Designing a minibinder against a Geomonas response regulatory domain

The surface covered by the binder was formed by two helices and their neighboring loops, with a hydrophobic patch bordered by charged side chains. It belonged to a response regulatory domain-containing protein from Geomonas. All structures and binding effects described here were computational predictions, not experimental measurements.

Target sequence: METSNRESGSLSLLLVEDDAEACTLVARALSMKFRQIRLLTAENGALGLELYQEHRPDIVLTDIKMPVMDGITMAGKIRELHDHAVICVLSAYCDAQEYRKQAEGLDVCHFLPKPVDYSTLFAAIDDCIATVAKRWS

Starting binder sequence: QRELVEALADYDPDTAVDIIFKLLDEFARRHGLNAFDYSSYSPERRRRLKEFRDFMDDFLEEVREEIERRKRRRR

Modelled complex:
Amino acid sequence: METSNRESGSLSLLLVEDDAEACTLVARALSMKFRQIRLLTAENGALGLELYQEHRPDIVLTDIKMPVMDGITMAGKIRELHDHAVICVLSAYCDAQEYRKQAEGLDVCHFLPKPVDYSTLFAAIDDCIATVAKRWS
Amino acid sequence: QRELVEALADYDPDTAVDIIFKLLDEFARRHGLNAFDYSSYSPERRRRLKEFRDFMDDFLEEVREEIERRKRRRR
Repeated sequence: METSNRESGSLSLLLVEDDAEACTLVARALSMKFRQIRLLTAENGALGLELYQEHRPDIVLTDIKMPVMDGITMAGKIRELHDHAVICVLSAYCDAQEYRKQAEGLDVCHFLPKPVDYSTLFAAIDDCIATVAKRWS
Repeated sequence: QRELVEALADYDPDTAVDIIFKLLDEFARRHGLNAFDYSSYSPERRRRLKEFRDFMDDFLEEVREEIERRKRRRR
């Protein structure tokens, strides 16, 4: 079965964030905290979807409001490709209620309202890692 | 700053990283900054946030390099 062409036992995470400076900072923080995670980054949902199709990362962490394709639209397309994809979303507080309903329909693992601190983000990613591990055991 | 990097690299890597990010969360909270928050800040506040992010990025990279250097010596 060619769907299992992942070669290493390490987990991979796709970070989708349209602010390049924030993306760099978050990517470095995740790399320091989760040394064994292979990290991919994209600047919008369309590029995020392309990377998902090519690399099948285990975890997707995405902002919601982004140009070209928003994170909810991307998550929906990913869910169509992979029913068990582990997806976390970040949302501005003022939009959170409407996007929360949509995220619930997509079974996202974490919905994190901004502003989020490092401790909260890392706890959510730890939980995503545990979820991935349960699905592969 | 170099002395702090070396002191942190003596800890277990996971512990050192946890300490760093707890300090960063505390610093950000005290100064009304957040690495992930770029909402409607004034141009002046956005510039300070960028300076803070650049400092944090350099600091994190320096600690990461020291941890890797010690892994190579440890074998």

The 75-residue binder met this surface with its second and third helices and the loop between them. Each design was made from, and compared with, the best so far, called the parent. Changes always refer to binder residues.

The first design combined Asp25→Lys and Tyr38→Lys. Asp25, in helix 2, had hydrogen-bonded to the backbone of target Tyr118 and Ser119 and to the Ser119 side chain, while Tyr38, in the loop, lay against target Asp19. The result was a large predicted loss, with no reliable binding pose. A carboxylate can accept hydrogen bonds from backbone amides and lysine cannot, which suggested Asp25→Lys as the cause.

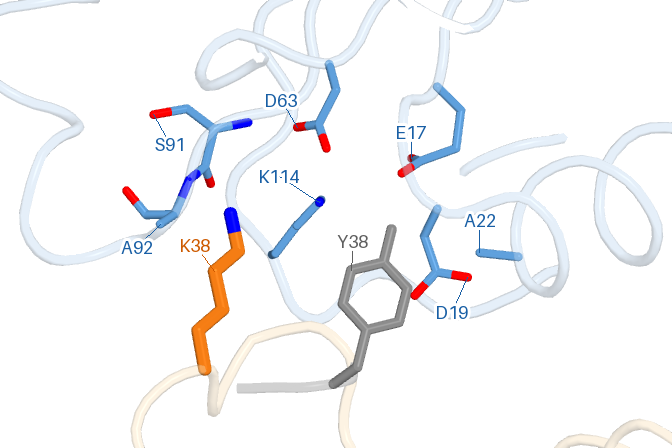
Tyr38→Lys overlaid on the parent's pose near target Glu17, Asp19 and Asp63, with the old side chain gray, the new one orange and target residues blue. These views use one predicted model apiece and draw its polar contacts as dashes; the description keeps to bonds found in a majority of the models.

Asn34→Ser was paired with Glu61→Gln. Loop residue Asn34 had hydrogen-bonded to the backbone of target Val116, and Glu61, in helix 3, had formed a salt bridge with target Arg28. The pair was predicted to be tolerated, with no gain. Serine still touched target Pro115, but both polar links vanished, so neither appeared essential.

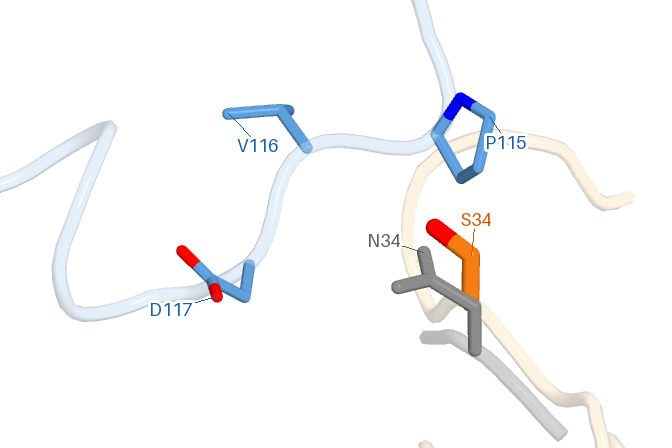
Asn34→Ser beside target Pro115, Val116 and Asp117.

Asp57→Glu lengthened a helix 3 residue that was salt-bridged to target Arg28. The predicted effect was neutral. Glutamate kept the bridge and reached target Met32, while binder Arg64 lost its Met32 contact, perhaps an even exchange.

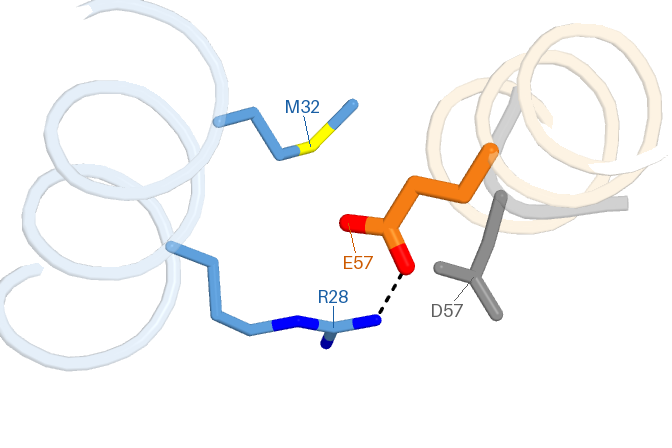
Asp57→Glu by target Arg28 and Met32, with the parent overlaid on the new pose.

Another design joined Phe21→Tyr to Tyr38→Lys. Phe21, in helix 2, had nestled among target Ala29, Met32, Tyr118 and Phe122, and Tyr38 had touched target Asp19. The calculation rated it level with the parent. Tyrosine kept these contacts except Met32, and Lys38 formed salt bridges with target Glu17, Asp18 and Asp63. Since Lys38 was accommodated here, Asp25→Lys became the likelier source of the earlier loss.

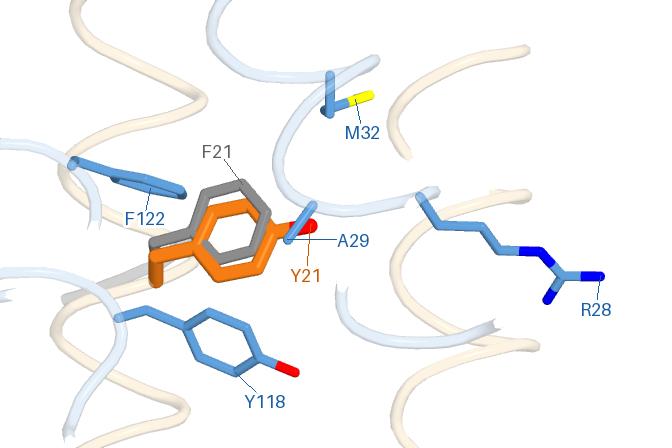
Phe21→Tyr among target Ala29, Met32, Tyr118 and Phe122.

Arg46→Thr and Asp57→Asn altered helix 3, where Arg46 had no lasting target contact and Asp57 paired with target Arg28. No predicted gain or loss followed. Thr46 stayed clear of the target, while Asn57 hydrogen-bonded to Arg28 and touched target Leu25. Position 57 apparently did not require a charge.

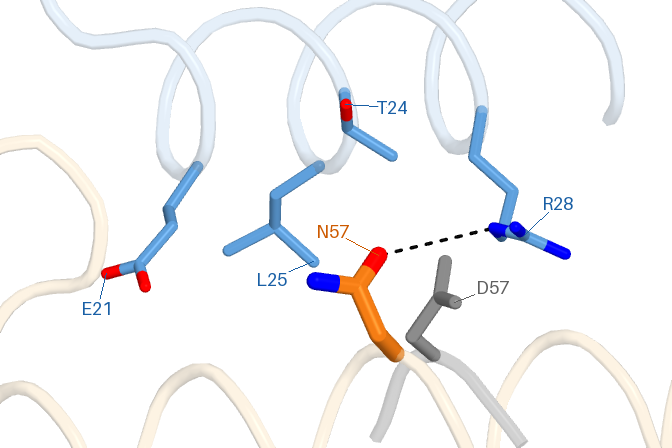
Asp57→Asn near target Leu25 and Arg28.

Phe21→Leu and Asp57→Leu replaced the ring in the hydrophobic patch and the acid facing target Arg28. This design was inferior by the score and could not be placed with confidence. Leucine may have filled the patch less well than a ring, although either change could have been responsible.

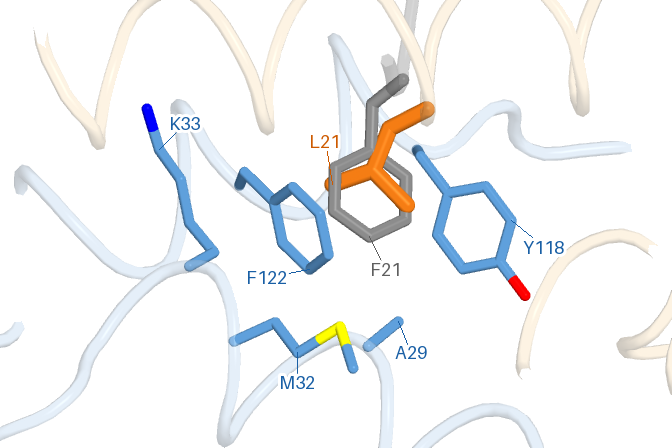
Phe21→Leu facing target Ala29, Met32, Tyr118 and Phe122.

Asp25→Arg, made alone, replaced the acid that bonded to target Tyr118 and Ser119 and lay near target Asp117. It was predicted to be severely damaging, leaving no dependable pose. Relieving repulsion from Asp117 was evidently insufficient. As with lysine, the probable problem was a long cation where the backbone called for a compact hydrogen-bond acceptor.

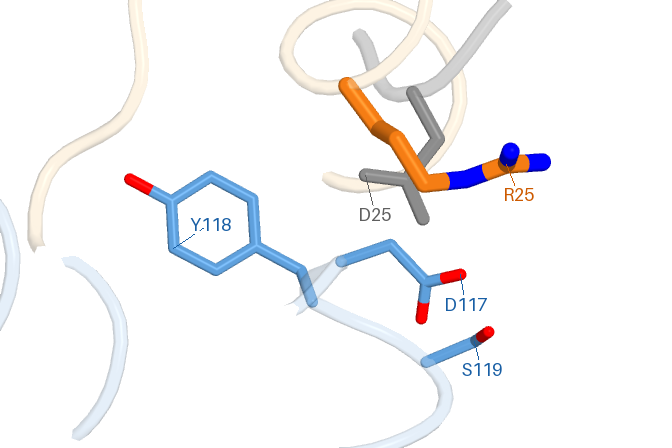
Asp25→Arg beside target Asp117, Tyr118 and Ser119.

Phe21→Ile came with Arg46→Pro, replacing the ring against target Tyr118 and Phe122 and a residue without stable contacts. The calculation strongly disfavored the pair, and the binding pose became uncertain. Isoleucine lacks the ring's broad face, and proline can disrupt a helix, so both were plausible causes.

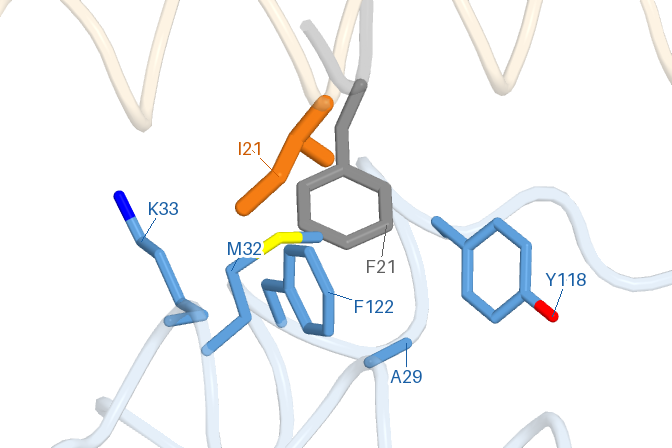
Phe21→Ile facing target Met32, Tyr118 and Phe122.

Arg46→Lys kept the charge at that same non-contacting position. The predicted effect was positive, and this design became the parent. Lys46 only grazed target Asp19, but binder Tyr38 and Leu49 now reached target Leu25, and binder Ser39 met Asp19. A small repositioning may have helped, as the lysine's own contact explained little.

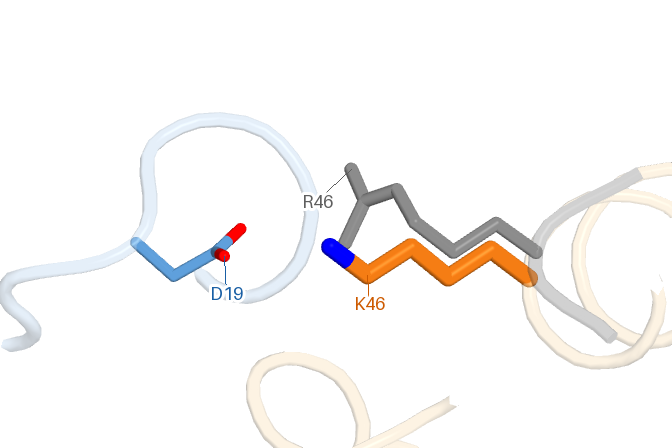
Arg46→Lys near target Asp19, with the earlier binder overlaid on the new pose.

Val17→Glu and Asp18→Gly changed neighbors in helix 2. Val17 had rested against target Lys33, and Asp18 had formed a salt bridge with it. The design was far inferior by the score, with no trustworthy pose. Lost packing, the missing bridge or helix weakening by glycine could each have contributed.

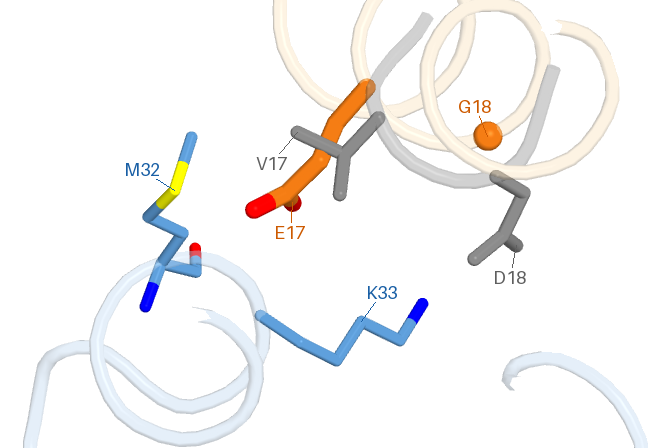
Val17→Glu and Asp18→Gly beside target Met32 and Lys33.

Phe36→Ser was combined with Arg53→His. In the loop, Phe36 had contacted target Val26, Leu90, Lys114, Val116, Tyr118 and Leu121. In helix 3, Arg53 had hydrogen-bonded to target Tyr118 and the Leu25 backbone, close to the like charge of target Arg28. The pair gave a predicted gain, and both changes were carried forward. Ser36 kept a backbone hydrogen bond to Lys114 and added a bond to the Val116 backbone, while His53 lay against Leu25 and Tyr118, still bonding to the latter. The new bond and reduced repulsion may have outweighed the lost hydrophobic packing, but neither change was tested alone.

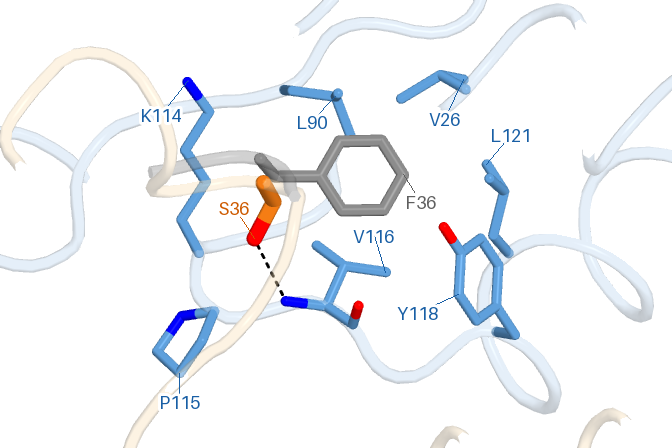
Phe36→Ser near target Val26, Leu90, Lys114, Val116 and Leu121.

Ser39→Lys and Asp57→Ala followed. Loop residue Ser39 had touched target Asp19, and Asp57 had bridged to target Arg28 and touched Met32. This combination was predicted to be advantageous and became the parent. Lys39 formed salt bridges with the acidic cluster of target Glu17, Asp18 and Asp63, despite nearby target Lys114, and Ala57 fitted against Arg28 and Met32. Charge complementarity was a likely benefit, although helix-favoring alanine may have shared the credit.

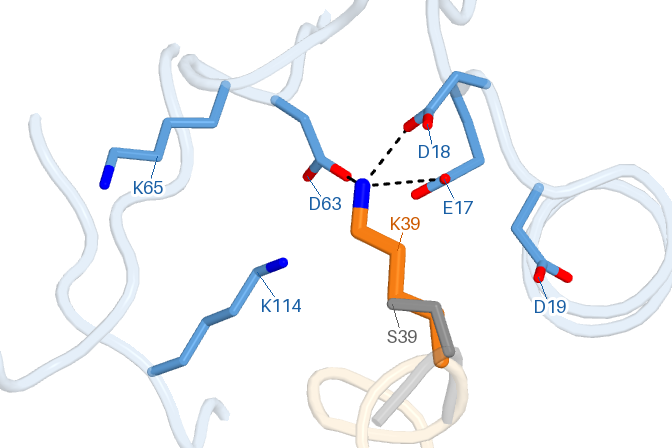
Ser39→Lys at target Glu17, Asp18, Asp19 and Asp63.

Asp18→Glu and Leu24→Glu altered the helix 2 residues that had bridged to target Lys33 and leaned on target Tyr118, respectively. The calculation showed no preference. Glu18 lost the bridge, while Glu24 still lay against Tyr118. That bridge thus seemed dispensable, and its removal alone was unlikely to explain the loss with Val17→Glu and Asp18→Gly.

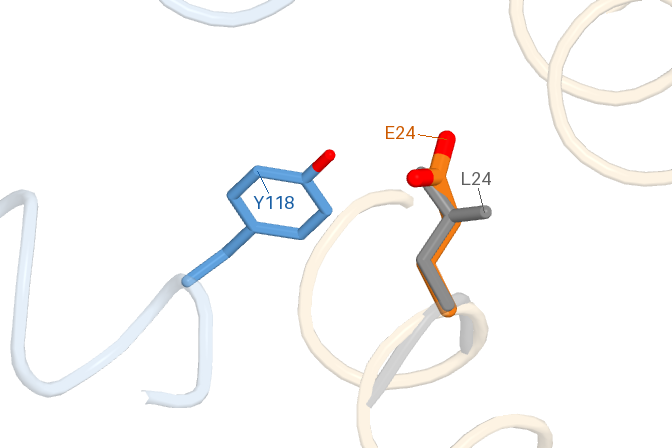
Leu24→Glu against target Tyr118.

Lys39→Gln accompanied Arg64→Phe. Lys39 had engaged the acidic cluster, and Arg64, in helix 3, had bonded to the backbone of target Met32 near the like-charged target Arg35. The predicted effect was negligible, and the parent was retained. Gln39 hydrogen-bonded to target Asp18, Phe64 lay against Arg35, and salt bridges appeared elsewhere. A neutral polar residue could apparently serve at position 39, though the other adjustments may have masked a cost.

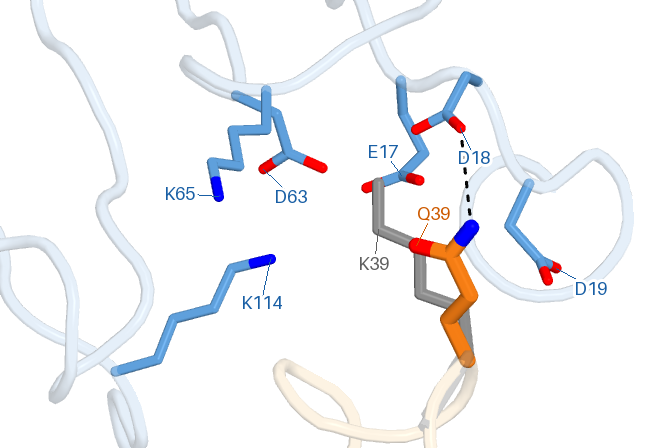
Lys39→Gln near target Glu17, Asp18 and Asp63.

Lys39→Met and Leu49→Phe replaced the cluster's lysine partner and a helix 3 residue touching target Leu25. A large predicted loss resulted. Phe49 still met Leu25, but Met39 lay against target Asp18 and Asp19 without polar bonds, and binder Lys50 lost its bridge to target Glu21. Covering acids with a nonpolar group was probably costly, although the added bulk at position 49 could also have mattered.

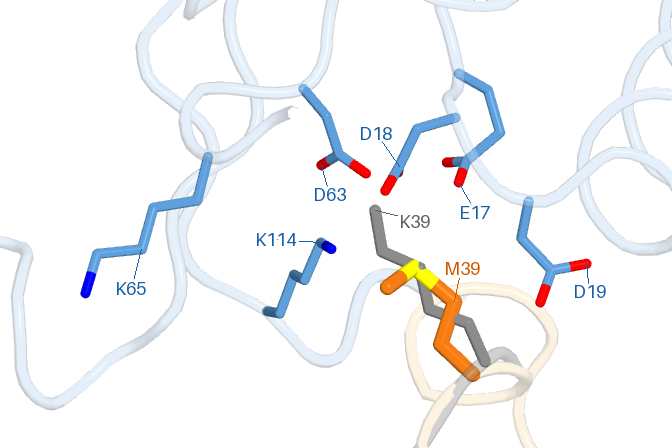
Lys39→Met near target Asp18, Asp19 and Asp63.

Lys50→Ile removed the helix 3 charge that paired with target Glu21. By the score, it matched the parent. Isoleucine merely brushed Glu21 and target Leu25, suggesting that this bridge contributed little.

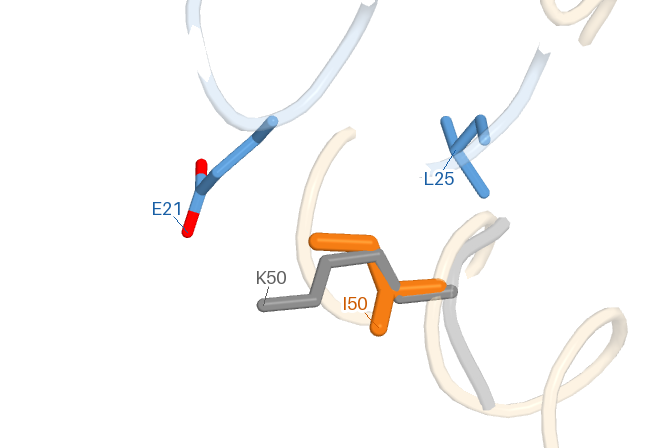
Lys50→Ile near target Glu21 and Leu25.

Glu62→Gln neutralized a helix 3 residue with no persistent target contact. The prediction was essentially unchanged. Glutamine made no lasting contact either, consistent with a position outside the interface.

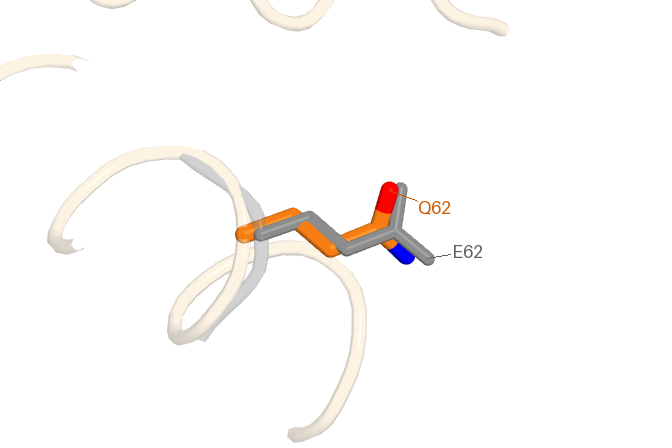
Glu62→Gln, with no target residue close enough to be drawn.

Lys39→Phe, on its own, replaced the lysine bridging target Glu17, Asp18 and Asp63. Its predicted effect was strongly negative. The ring touched only target Asp19. Taken with the glutamine and methionine designs, this implied that the cluster needed a polar partner, since carboxylates are costly to shield from water without replacement bonds.

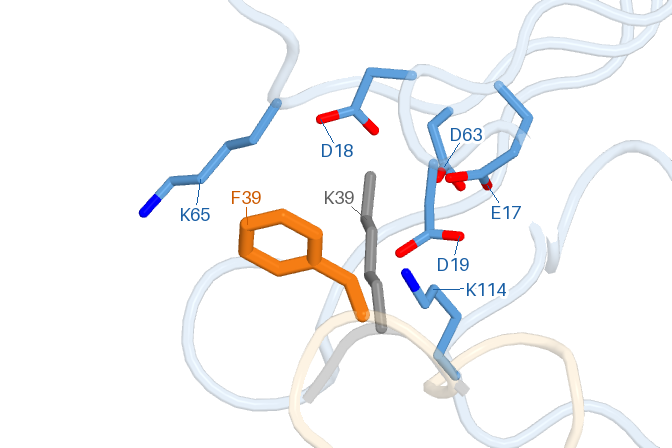
Lys39→Phe beside target Glu17, Asp18, Asp19 and Asp63.

Asp37→Phe was made with Ala57→Pro. Loop residue Asp37 had skimmed target Lys114 and Pro115, and Ala57 had sat against target Arg28 and Met32. The pair was heavily disfavored by the calculation. Both new residues met the same partners, so the contacts offered little explanation. Proline may have distorted the middle of helix 3, though the phenylalanine could not be excluded.

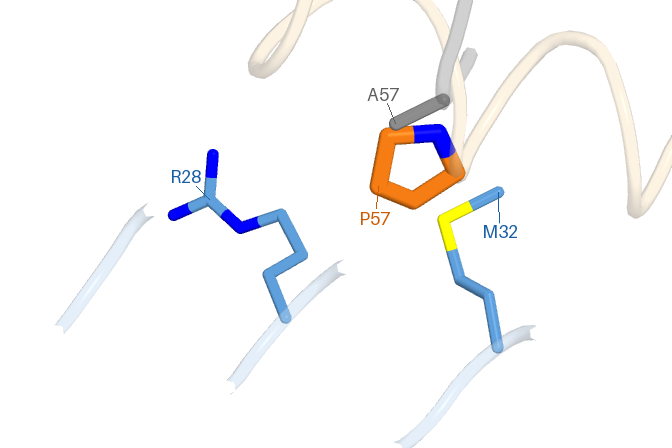
Ala57→Pro against target Arg28 and Met32.

The best design overall therefore carried Phe36→Ser, Ser39→Lys, Arg46→Lys, Arg53→His and Asp57→Ala. It showed a large predicted gain over the starting binder, with a confidently modelled interface.

Final binder sequence: QRELVEALADYDPDTAVDIIFKLLDEFARRHGLNASDYKSYSPERKRRLKEFHDFMADFLEEVREEIERRKRRRR

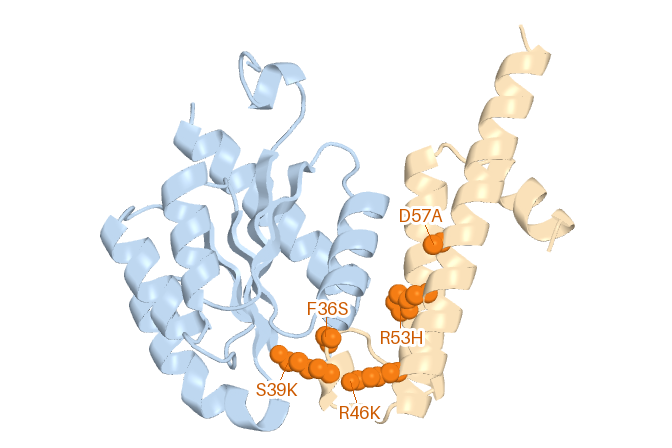
The final complex, with the target pale blue, the binder pale orange and side chains differing from the start as orange spheres.

For this target, the predictions favored an aromatic ring at binder position 21 against target Ala29, Tyr118 and Phe122, and aspartate at binder position 25 for the backbone of target Tyr118 and Ser119. They favored a polar residue at position 39, with lysine suiting the acidic cluster of target Glu17, Asp18 and Asp63. Around these anchors, the preferred binder had Ser36 bonding to the target backbone, His53 against target Leu25 and Tyr118, Ala57 beside target Arg28 and Met32, and Lys46 at the edge. The salt bridges from binder positions 18, 50 and 61 appeared optional. The calculations argued most clearly against a long cation at position 25 and a hydrophobic residue at position 39. On the weaker evidence of paired changes, they also disfavored aliphatic replacements for Phe21 and proline or glycine within the contacting helices.